Scientist: The target is Tlp, a small, acid-soluble spore protein from Bacillales, and the binder is an antibody Fv.

Target sequence: MTKHNQPKPDDRSDNVEKLQDNIQNTIENMEEAEASMETASEEQKQAIQQKNERRRESIKGMREEASDEAHDH

Starting Fv: VH: QVQLRESGPGLVKPSQTLSLTCTVSGDLDIDDLFSLNWIRQRPGRGLEWIGYISFIGLKRYNPSLRSRIAISLETAKNQLSLRLSSVSAADTAIYYCARITIFMMETGTHRLIEFWGQGTLVTVSS VL: DIQMTQSPSSLSASVGDRVTITCRASHNVYPKLNWYQQKPGKAPKLLIYARSNLKSGVPSRFSGSGSRTDFTLTISSLQPEDFAAYYCQQATYRQVTFGQGTRLEIK

Folding the sequences together gives this model.
């Protein structure tokens, strides 16, 4: 007895919502890491910058996927 | 091109709740990263951020006003709302809605106010 | 909580003058600092983002600089349309903070 699997049209799909949630969380993680650099050693700053570079690329990929999902329907 | 327009009463009595709405129109891409913000400017004073609702519905408020603020978004109408409770003369201000664009550069995450409404004056007076 | 302090709070200058406005943050926000111009009766508009990038359409006489907590907005040769209020601003996902503003008046 489950009639909750109806397709969800319009504004955003469930996949787009999940991508946007992941983007938001990644942005918050990047900003927390950026704030921690104020008290970080130079070695720690480099590690943070490298991790945030990977996060930035991940966000770019998720944004492209969300756009593709919206346009494919 | 995003457009924002505030509306609401120009006069509110002390101790009542100030209620404003902002209609958001224009091209809104599904992959945009943004927040919808309320900002006010009291007479002779600078800009003061009130709070926002993000593109996923996450809310953040100015700590100095947090206990009195309620912000919501009716997505079907693209209508941002502000309620500010227990107002006094100190809440007399021009109220702006504004859209912050979020983007990433090598230098970090940047948040800038790219779109502003024209503002609406709210006077709190008995 | 991040505080932003602008100086001066007001100044008078003549057309053609070079003007410098400063903004100090209580925490290192480099380079995530924006500048806005507000003319009387109008909403603010973005001038400079990410410390030194001019928004499209902003005249090149405007420039921004700074490091760590200390930032400046410079207008190299004032024009009549530059008399306005100026605000610095930073933001994170937690909050948005403005400086208290600098009112630039014609002498």
């Amino acid at each position: 007895m489950t009639k909750h699997n109806q397709p969800k049209p319009d504004d955003r799909s469930d996949n787009v919502e999940k991508l946007q949630d992941n983007i938001q969380n990644t942005i918050e993680n990047m900003e927390e890491a950026e704030a921690s650099m104020e008290t970080a050693s130079e070695e720690q700053k480099q590690a943070i910058q490298q991790k945030n570079e990977r996060r930035r690329e991940s966000i770019k990929g998720m944004r492209e996927e969300a756009s593709d999902e919206a346009h494919d329907h | 091109q995003v457009q924002l327009r505030e509306s609401g009463p120009g006069l509110v009595k002390p101790s009542q709740t100030l209620s404003l709405t902002c209609t958001v129109s224009g091209d809104l891409d599904i992959d945009d990263l943004f927040s919808l913000n309320w900002i006010r400017q009291r007479p002779g004073r600078g800009l003061e951020w009130i709070g926002y609702i993000s593109f996923i519905g996450l809310k953040r408020y100015n700590p100095s006003l947090r206990s009195r603020i309620a912000i919501s978004l009716e997505t079907a109408k693209n209508q941002l709302s502000l309620r500010l409770s227990s107002v006094s003369a100190a809440d007399t201000a021009i109220y702006y809605c504004a859209r912050i664009t979020i983007f990433m550069m090598e230098t970090g995450t940047h948040r800038l106010i790219e779109f502003w409404g024209q503002g609406t004056l709210v006077t709190v007076s008995s | 909580d991040i505080q932003m302090t602008q100086s001066p709070s007001s100044l008078s200058a003549s057309v053609g003058d070079r003007v410098t406005i400063t903004c100090r943050a209580s925490h290192n926000v480099y380079p995530k600092l924006n500048w806005y111009q507000q003319k009387p009766g109008k909403a603010p508009k973005l001038l400079i983002y990410a410390r030194s990038n001019l928004k499209s359409g902003v005249p090149s006489r405007f420039s921004g600089s700074g490091s760590r907590t200390d930032f400046t907005l410079t207008i190299s040769s004032l024009q009549p349309e530059d008399f306005a209020a100026y605000y610095c601003q930073q933001a994170t996902y937690r909050q948005v903070t403005f400086g208290q503003g600098t009112r630039l008046e014609i002498k």

Where is the site?

Colleague: On Tlp's helices, from Val16 to Glu38 and from Gln49 to Ala70. Numbering is sequential along each chain, and residues without a VH or VL label are Tlp's. Nothing here is measured: the structures are computed, and every verdict on binding comes from a prediction of the interface.

Scientist: Each step is compared with the incumbent, the best design so far. What does VH p.Asp31Gly do, in CDR-H1?

Colleague: Computed binding goes up, making this the incumbent. The position hydrogen-bonds to Arg63 through its backbone, which glycine still does, so the acidic side chain seems dispensable. VH Ile102 also settles against Ile27.

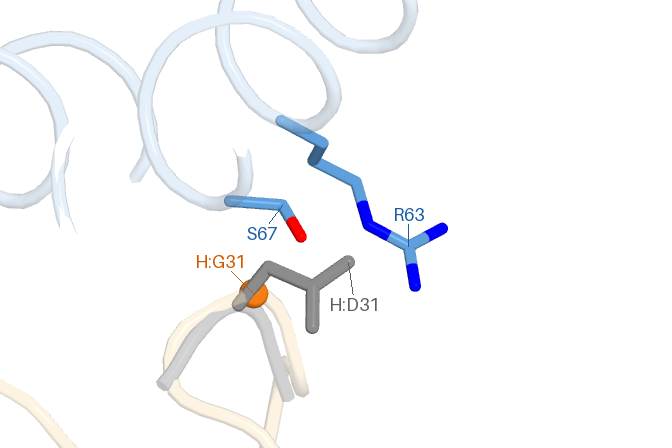
VH p.Asp31Gly with Arg63 and Ser67; in close-ups the old side chain is gray, the new one orange and Tlp's residues blue. Only one of the repeated predictions is pictured each time, with dashes for its possible hydrogen bonds; the text follows the consensus of the predictions, so the two can differ.

Scientist: And VH p.Leu58Gly, in CDR-H2?

Colleague: It is predicted to bind worse, so leucine stays. Leucine only grazes Gln24 and Glu28, but glycine makes no lasting contact and the pose moves. Perhaps leucine helps steady the loop.

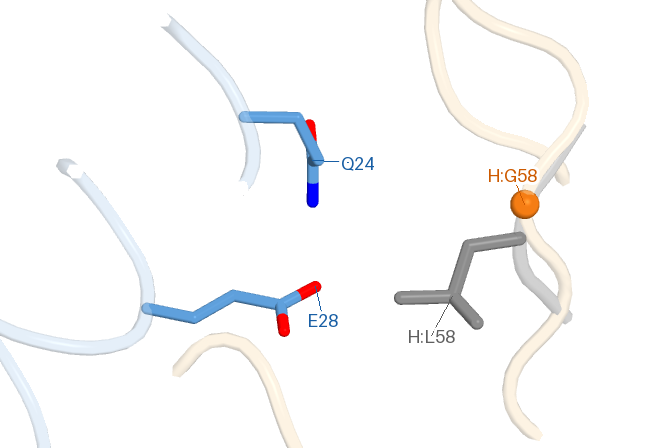
VH p.Leu58Gly with Gln24 and Glu28.

Scientist: What about VH p.Ile102Val, in CDR-H3?

Colleague: Predicted binding is reduced, and the change is dropped. Isoleucine rests against Ile27, whereas valine, a carbon shorter, hardly reaches it. That probably weakens a hydrophobic contact in this pose.

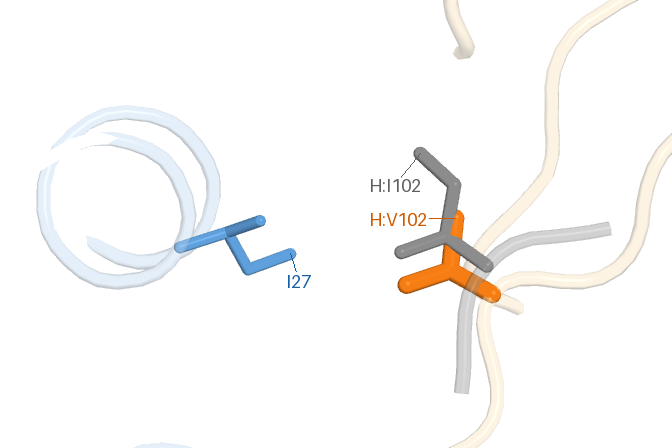
VH p.Ile102Val with Ile27.

Scientist: How does VH p.Ile30Thr fare, in CDR-H1?

Colleague: It is less likely to bind, by the model, so the incumbent stands. Threonine keeps the backbone hydrogen bond to Gln20 but gives up isoleucine's contacts with Val16 and Ala70, and VH Met104 leaves Met30. A hydroxyl may be a poor match for those nonpolar neighbours.

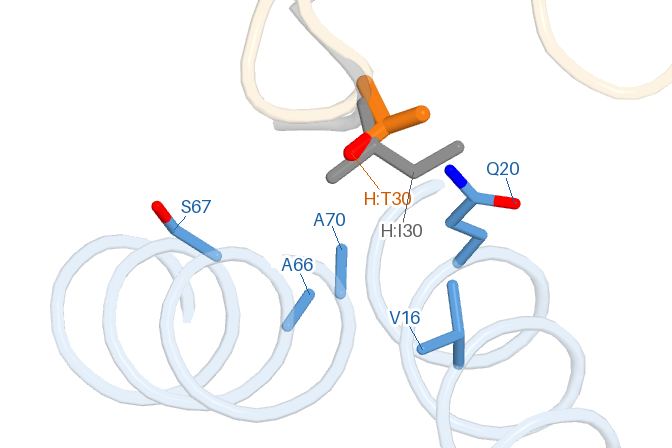
VH p.Ile30Thr with Val16, Gln20 and Ala70.

Scientist: And VH p.Ile30Val?

Colleague: Predicted binding is essentially unchanged, so isoleucine remains. Valine also loses Val16 but keeps Ala70 and the bond to Gln20. Elsewhere, VH Arg60 gains a salt bridge to Glu28, and VL Asn28 a backbone hydrogen bond to Glu38. Since valine and threonine are similar in shape, nonpolar character seems to count for more than length.

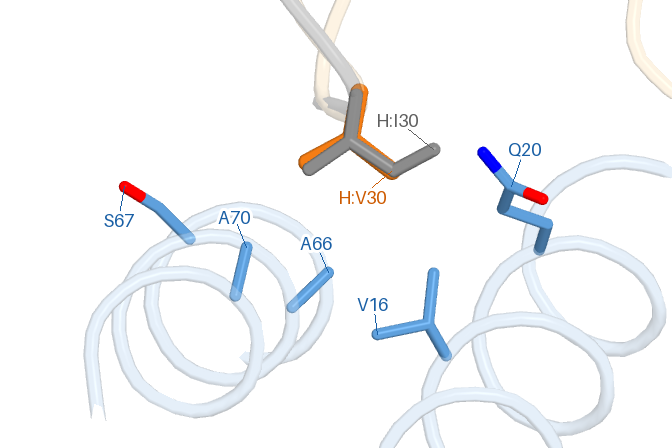
VH p.Ile30Val with Val16, Gln20 and Ala70.

Scientist: Next door, what does VH p.Asp29Trp do?

Colleague: It is predicted to be tolerated, with no real gain, and is not adopted. Aspartate just brushes Ser67, while tryptophan lies against Gln6 and Lys8 near Tlp's N-terminus. VH Ile102 loses Ile27, so gains and losses may cancel.

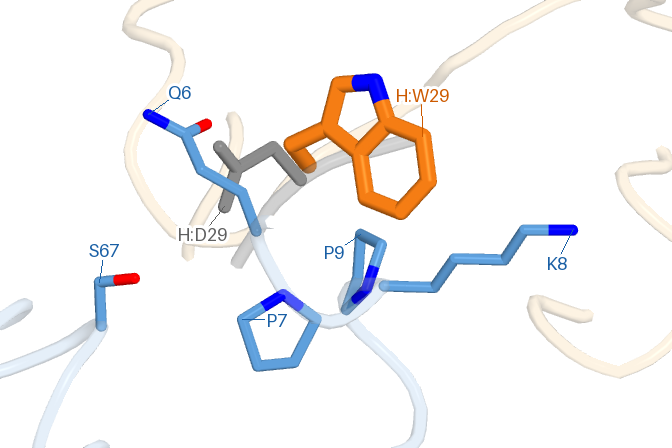
VH p.Asp29Trp with Gln6, Lys8 and Ser67.

Scientist: What of VH p.Glu106Gln/VL p.Tyr93His, in CDR-H3 and CDR-L3?

Colleague: Computed binding goes down, and neither is kept. Glutamine skims Arg56 as glutamate does. Histidine preserves tyrosine's contacts with Glu28, Glu31 and Glu32 and adds a hydrogen bond to Glu31. The contacts don't explain the decline. Losing a negative charge near Arg56 could matter, but the changes can't be separated.

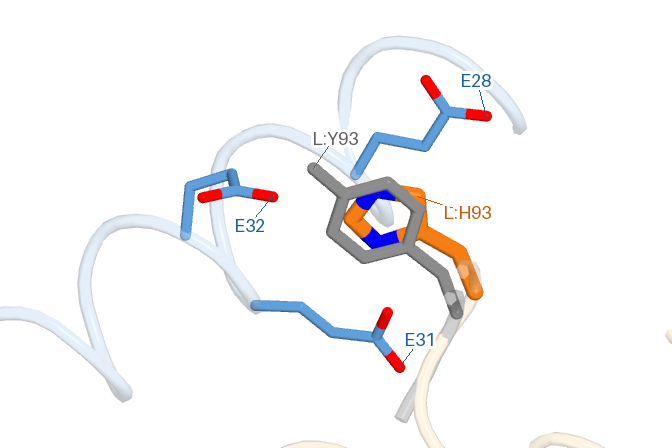
VL p.Tyr93His with Glu28, Glu31 and Glu32.

Scientist: And VH p.Leu33Tyr/VL p.Arg94His, in CDR-H1 and CDR-L3?

Colleague: The pair is predicted to be severely damaging and is discarded. In the incumbent, the leucine nestles against Ile23 and Arg63, and the arginine forms a salt bridge with Glu32. The variant cannot be placed reliably. Tyrosine may crowd the helices, or the mostly neutral histidine may fail to replace the salt bridge.

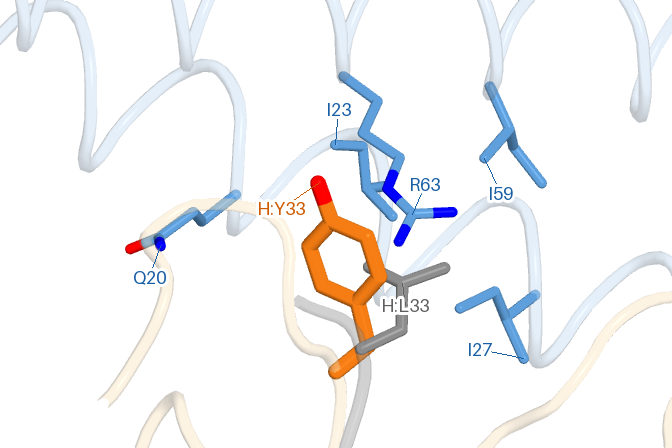
VH p.Leu33Tyr with Ile23 and Arg63.

Scientist: What happens with VL p.Tyr93Ser?

Colleague: Predicted binding is improved, and it becomes the incumbent. Tyrosine lies across Glu28, Glu31 and Glu32, hydrogen-bonding to the latter two, while serine scarcely meets Glu31. In VH, Ile30 also loses Val16, Phe55 loses Gln24 and Ile102 loses Ile27, though Asp29 gains a hydrogen bond to Ser67. The contacts don't readily account for this, but removing the ring may let the Fv sit more comfortably.

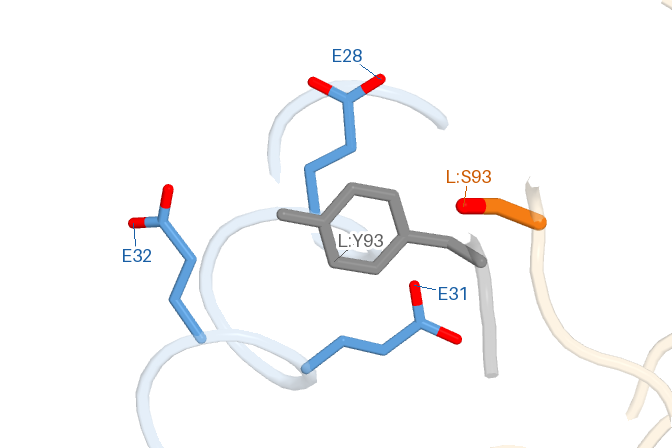
VL p.Tyr93Ser with Glu28, Glu31 and Glu32.

Scientist: How about VH p.Phe103Tyr/p.Arg111Tyr, both in CDR-H3?

Colleague: That design is predicted to bind worse and is set aside. Neither ring at VH 103 holds a contact with Tlp. At VH 111, a salt bridge to Glu31 becomes a hydrogen bond. The pose moves: VH Thr109 leaves Glu31, VL Ser93 bonds to it, and VH Met104 meets Ile27. The lost charge pairing is a plausible cause, though it isn't tested alone.

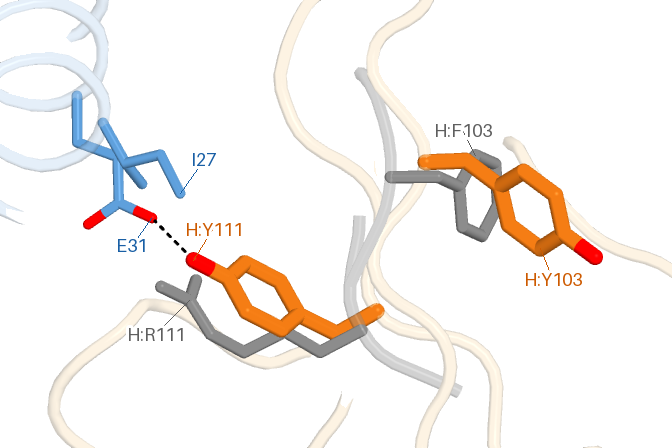
VH p.Phe103Tyr/p.Arg111Tyr with Ile27 and Glu31.

Scientist: In the same loop, what does VH p.Gly108Arg do?

Colleague: The change is predicted to be advantageous and is carried forward. Glycine is barely within reach of Glu34, whereas arginine lies along it and forms a salt bridge, suiting this acidic stretch. Nearby, VH Glu106 and VH Thr107 gain backbone hydrogen bonds to Arg56 and Asn52 respectively, and the threonine meets Gln49. Arginine may anchor the whole loop tip.

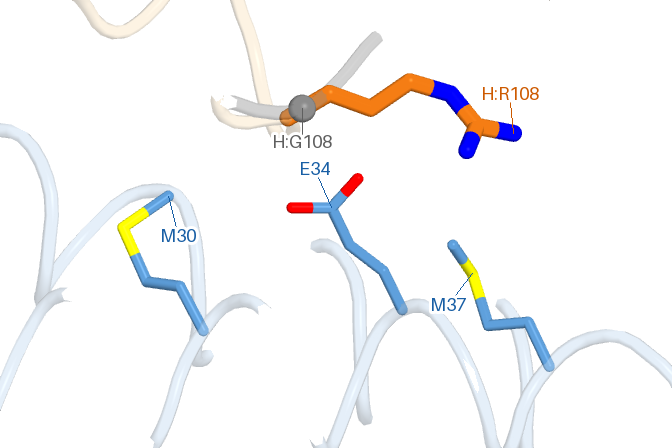
VH p.Gly108Arg with Met30, Glu34 and Met37.

Scientist: And VH p.Phe55Glu, in CDR-H2?

Colleague: Computed binding goes down sharply, so phenylalanine stays. Its ring covers Gln20 and Ile23, and with glutamate no dependable pose emerges. Putting a charge against nonpolar Ile23 is probably costly.

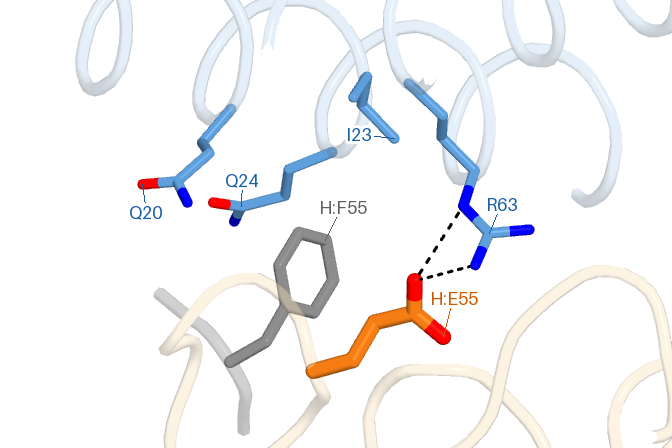
VH p.Phe55Glu with Gln20, Ile23 and Gln24.

Scientist: Back in CDR-H1, what about VH p.Gly31His?

Colleague: It is far less likely to bind, by the model, and glycine is retained. Glycine makes the backbone bond to Arg63, while the histidine variant has no trustworthy placement. Glycine also beats aspartate, which suggests little room here or a backbone shape that glycine adopts most easily.

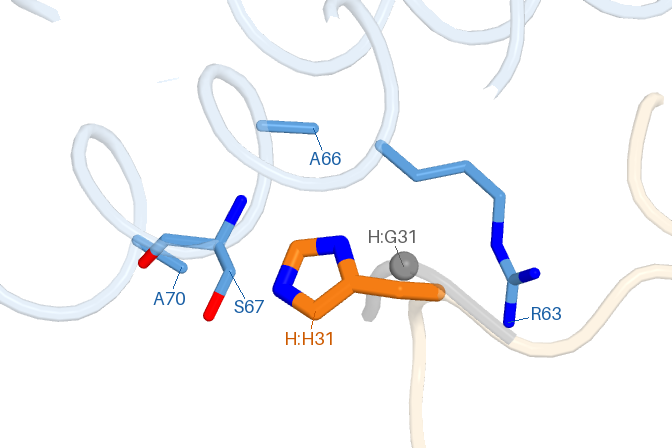
VH p.Gly31His with Arg63, Ala66, Ser67 and Ala70.

Scientist: What does VH p.Ile56Trp do, in CDR-H2?

Colleague: Predicted binding is greatly reduced, leaving the incumbent in place. Isoleucine fits against Gln20 and Gln24, and with tryptophan the pose becomes uncertain. The larger ring may not fit against this helix.

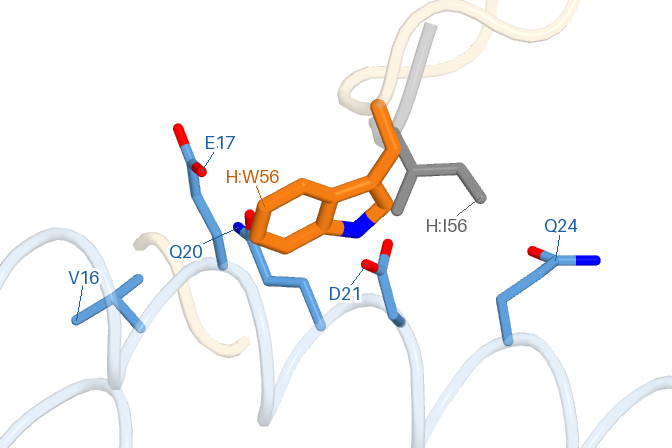
VH p.Ile56Trp, laid onto the earlier design's pose, with Gln20 and Gln24.

Scientist: And VH p.Thr107Leu, in CDR-H3?

Colleague: It is predicted to bind much worse, so threonine stays. Leucine keeps Gln49 and reaches Glu53, but the backbone bond to Asn52 disappears. So do VH Glu106's backbone bond to Arg56, VH Arg108's salt bridge to Glu34 and a VH Thr109 hydrogen bond to Glu34. The bulkier side chain seems to unsettle the loop's polar network.

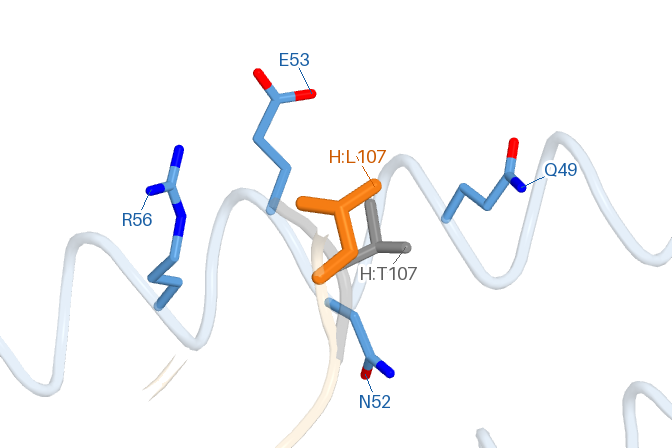
VH p.Thr107Leu with Gln49, Asn52, Glu53 and Arg56.

Scientist: How does VH p.Ile30Pro/p.Thr109Val fare, in CDR-H1 and CDR-H3?

Colleague: It is more likely to bind, by the model, and takes over as incumbent. Proline keeps Ala70 and the backbone bond to Gln20, and may stiffen its loop. Valine gives up threonine's side-chain hydrogen bond to Glu34 but retains the backbone one, stays against Met30 and Glu31, and adds nonpolar Ile27. VH Thr107 also gains Glu53. Either change, or both, could be responsible.

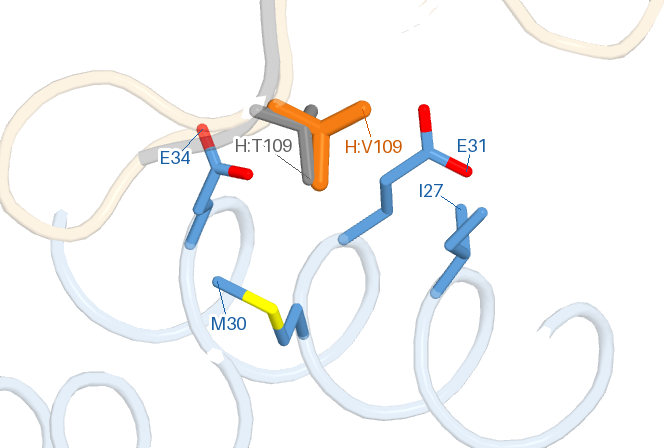
VH p.Thr109Val with Ile27, Met30, Glu31 and Glu34.

Scientist: And VH p.Asp29Tyr, in CDR-H1?

Colleague: Computed binding goes down steeply, and aspartate is kept. It now rests on Ser67 and hydrogen-bonds to it, whereas tyrosine finds no stable partner. VH Glu106 loses its bond to Arg56, although VL Ser93 gains one to Glu31. Tryptophan is tolerated in the earlier design, where aspartate only brushes Ser67, so the position may matter more once that bond forms.

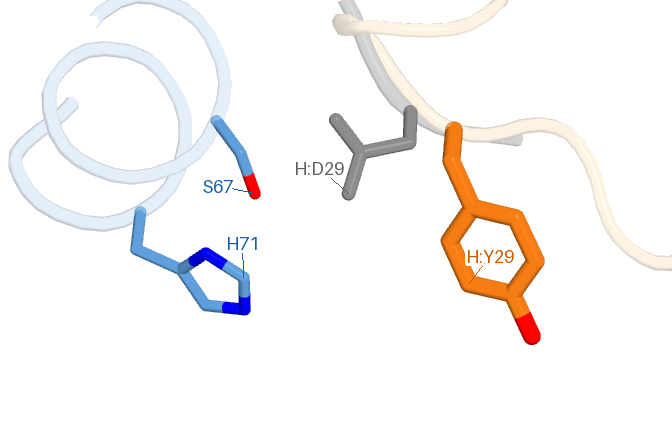
VH p.Asp29Tyr with Ser67 and His71.

Scientist: Which design is best overall?

Colleague: The one combining VH p.Ile30Pro/p.Asp31Gly/p.Gly108Arg/p.Thr109Val with VL p.Tyr93Ser. It is predicted to bind far better than the starting Fv, with a confidently modelled interface.

Final Fv: VH: QVQLRESGPGLVKPSQTLSLTCTVSGDLDPGDLFSLNWIRQRPGRGLEWIGYISFIGLKRYNPSLRSRIAISLETAKNQLSLRLSSVSAADTAIYYCARITIFMMETRVHRLIEFWGQGTLVTVSS VL: DIQMTQSPSSLSASVGDRVTITCRASHNVYPKLNWYQQKPGKAPKLLIYARSNLKSGVPSRFSGSGSRTDFTLTISSLQPEDFAAYYCQQATSRQVTFGQGTRLEIK

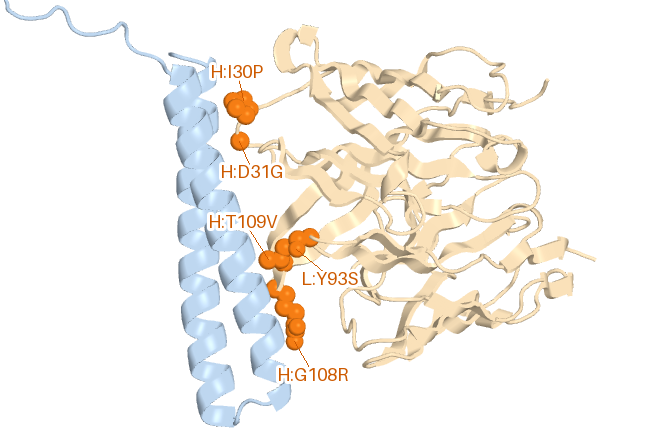
The whole final complex, with Tlp pale blue, the Fv pale orange and side chains that differ from the start as orange spheres.

Scientist: So what does Tlp want from a binder?

Colleague: The predictions favor positive charge along its acidic stretch: VH Arg111 at Glu31, with VH Arg108 and VL Lys32 at Glu34. Beside them, VL Asn28 hydrogen-bonds to Glu38.

They also favor well-fitted nonpolar side chains in VH: Leu33 against Ile23 and Arg63, Phe55 and Ile56 against Gln20 and Gln24, Met104 against Met30, Arg56 and Ile59, and Val109 against Ile27 and Met30. VH 30 suits a nonpolar residue facing Ala70.

Backbone hydrogen bonds run from VH Pro30 to Gln20, VH Gly31 to Arg63, VH Glu106 to Arg56 and VH Thr107 to Asn52, while VH Asp29 bonds to Ser67. Glycine is favored at VH 31, and serine over tyrosine at VL 93.

The predictions argue against extra bulk at VH 31, 56 and 107, an acid at VH 55, threonine at VH 30, and trimming VH Leu58 or VH Ile102. Once VH Asp29 bonds to Ser67, they favor leaving it alone.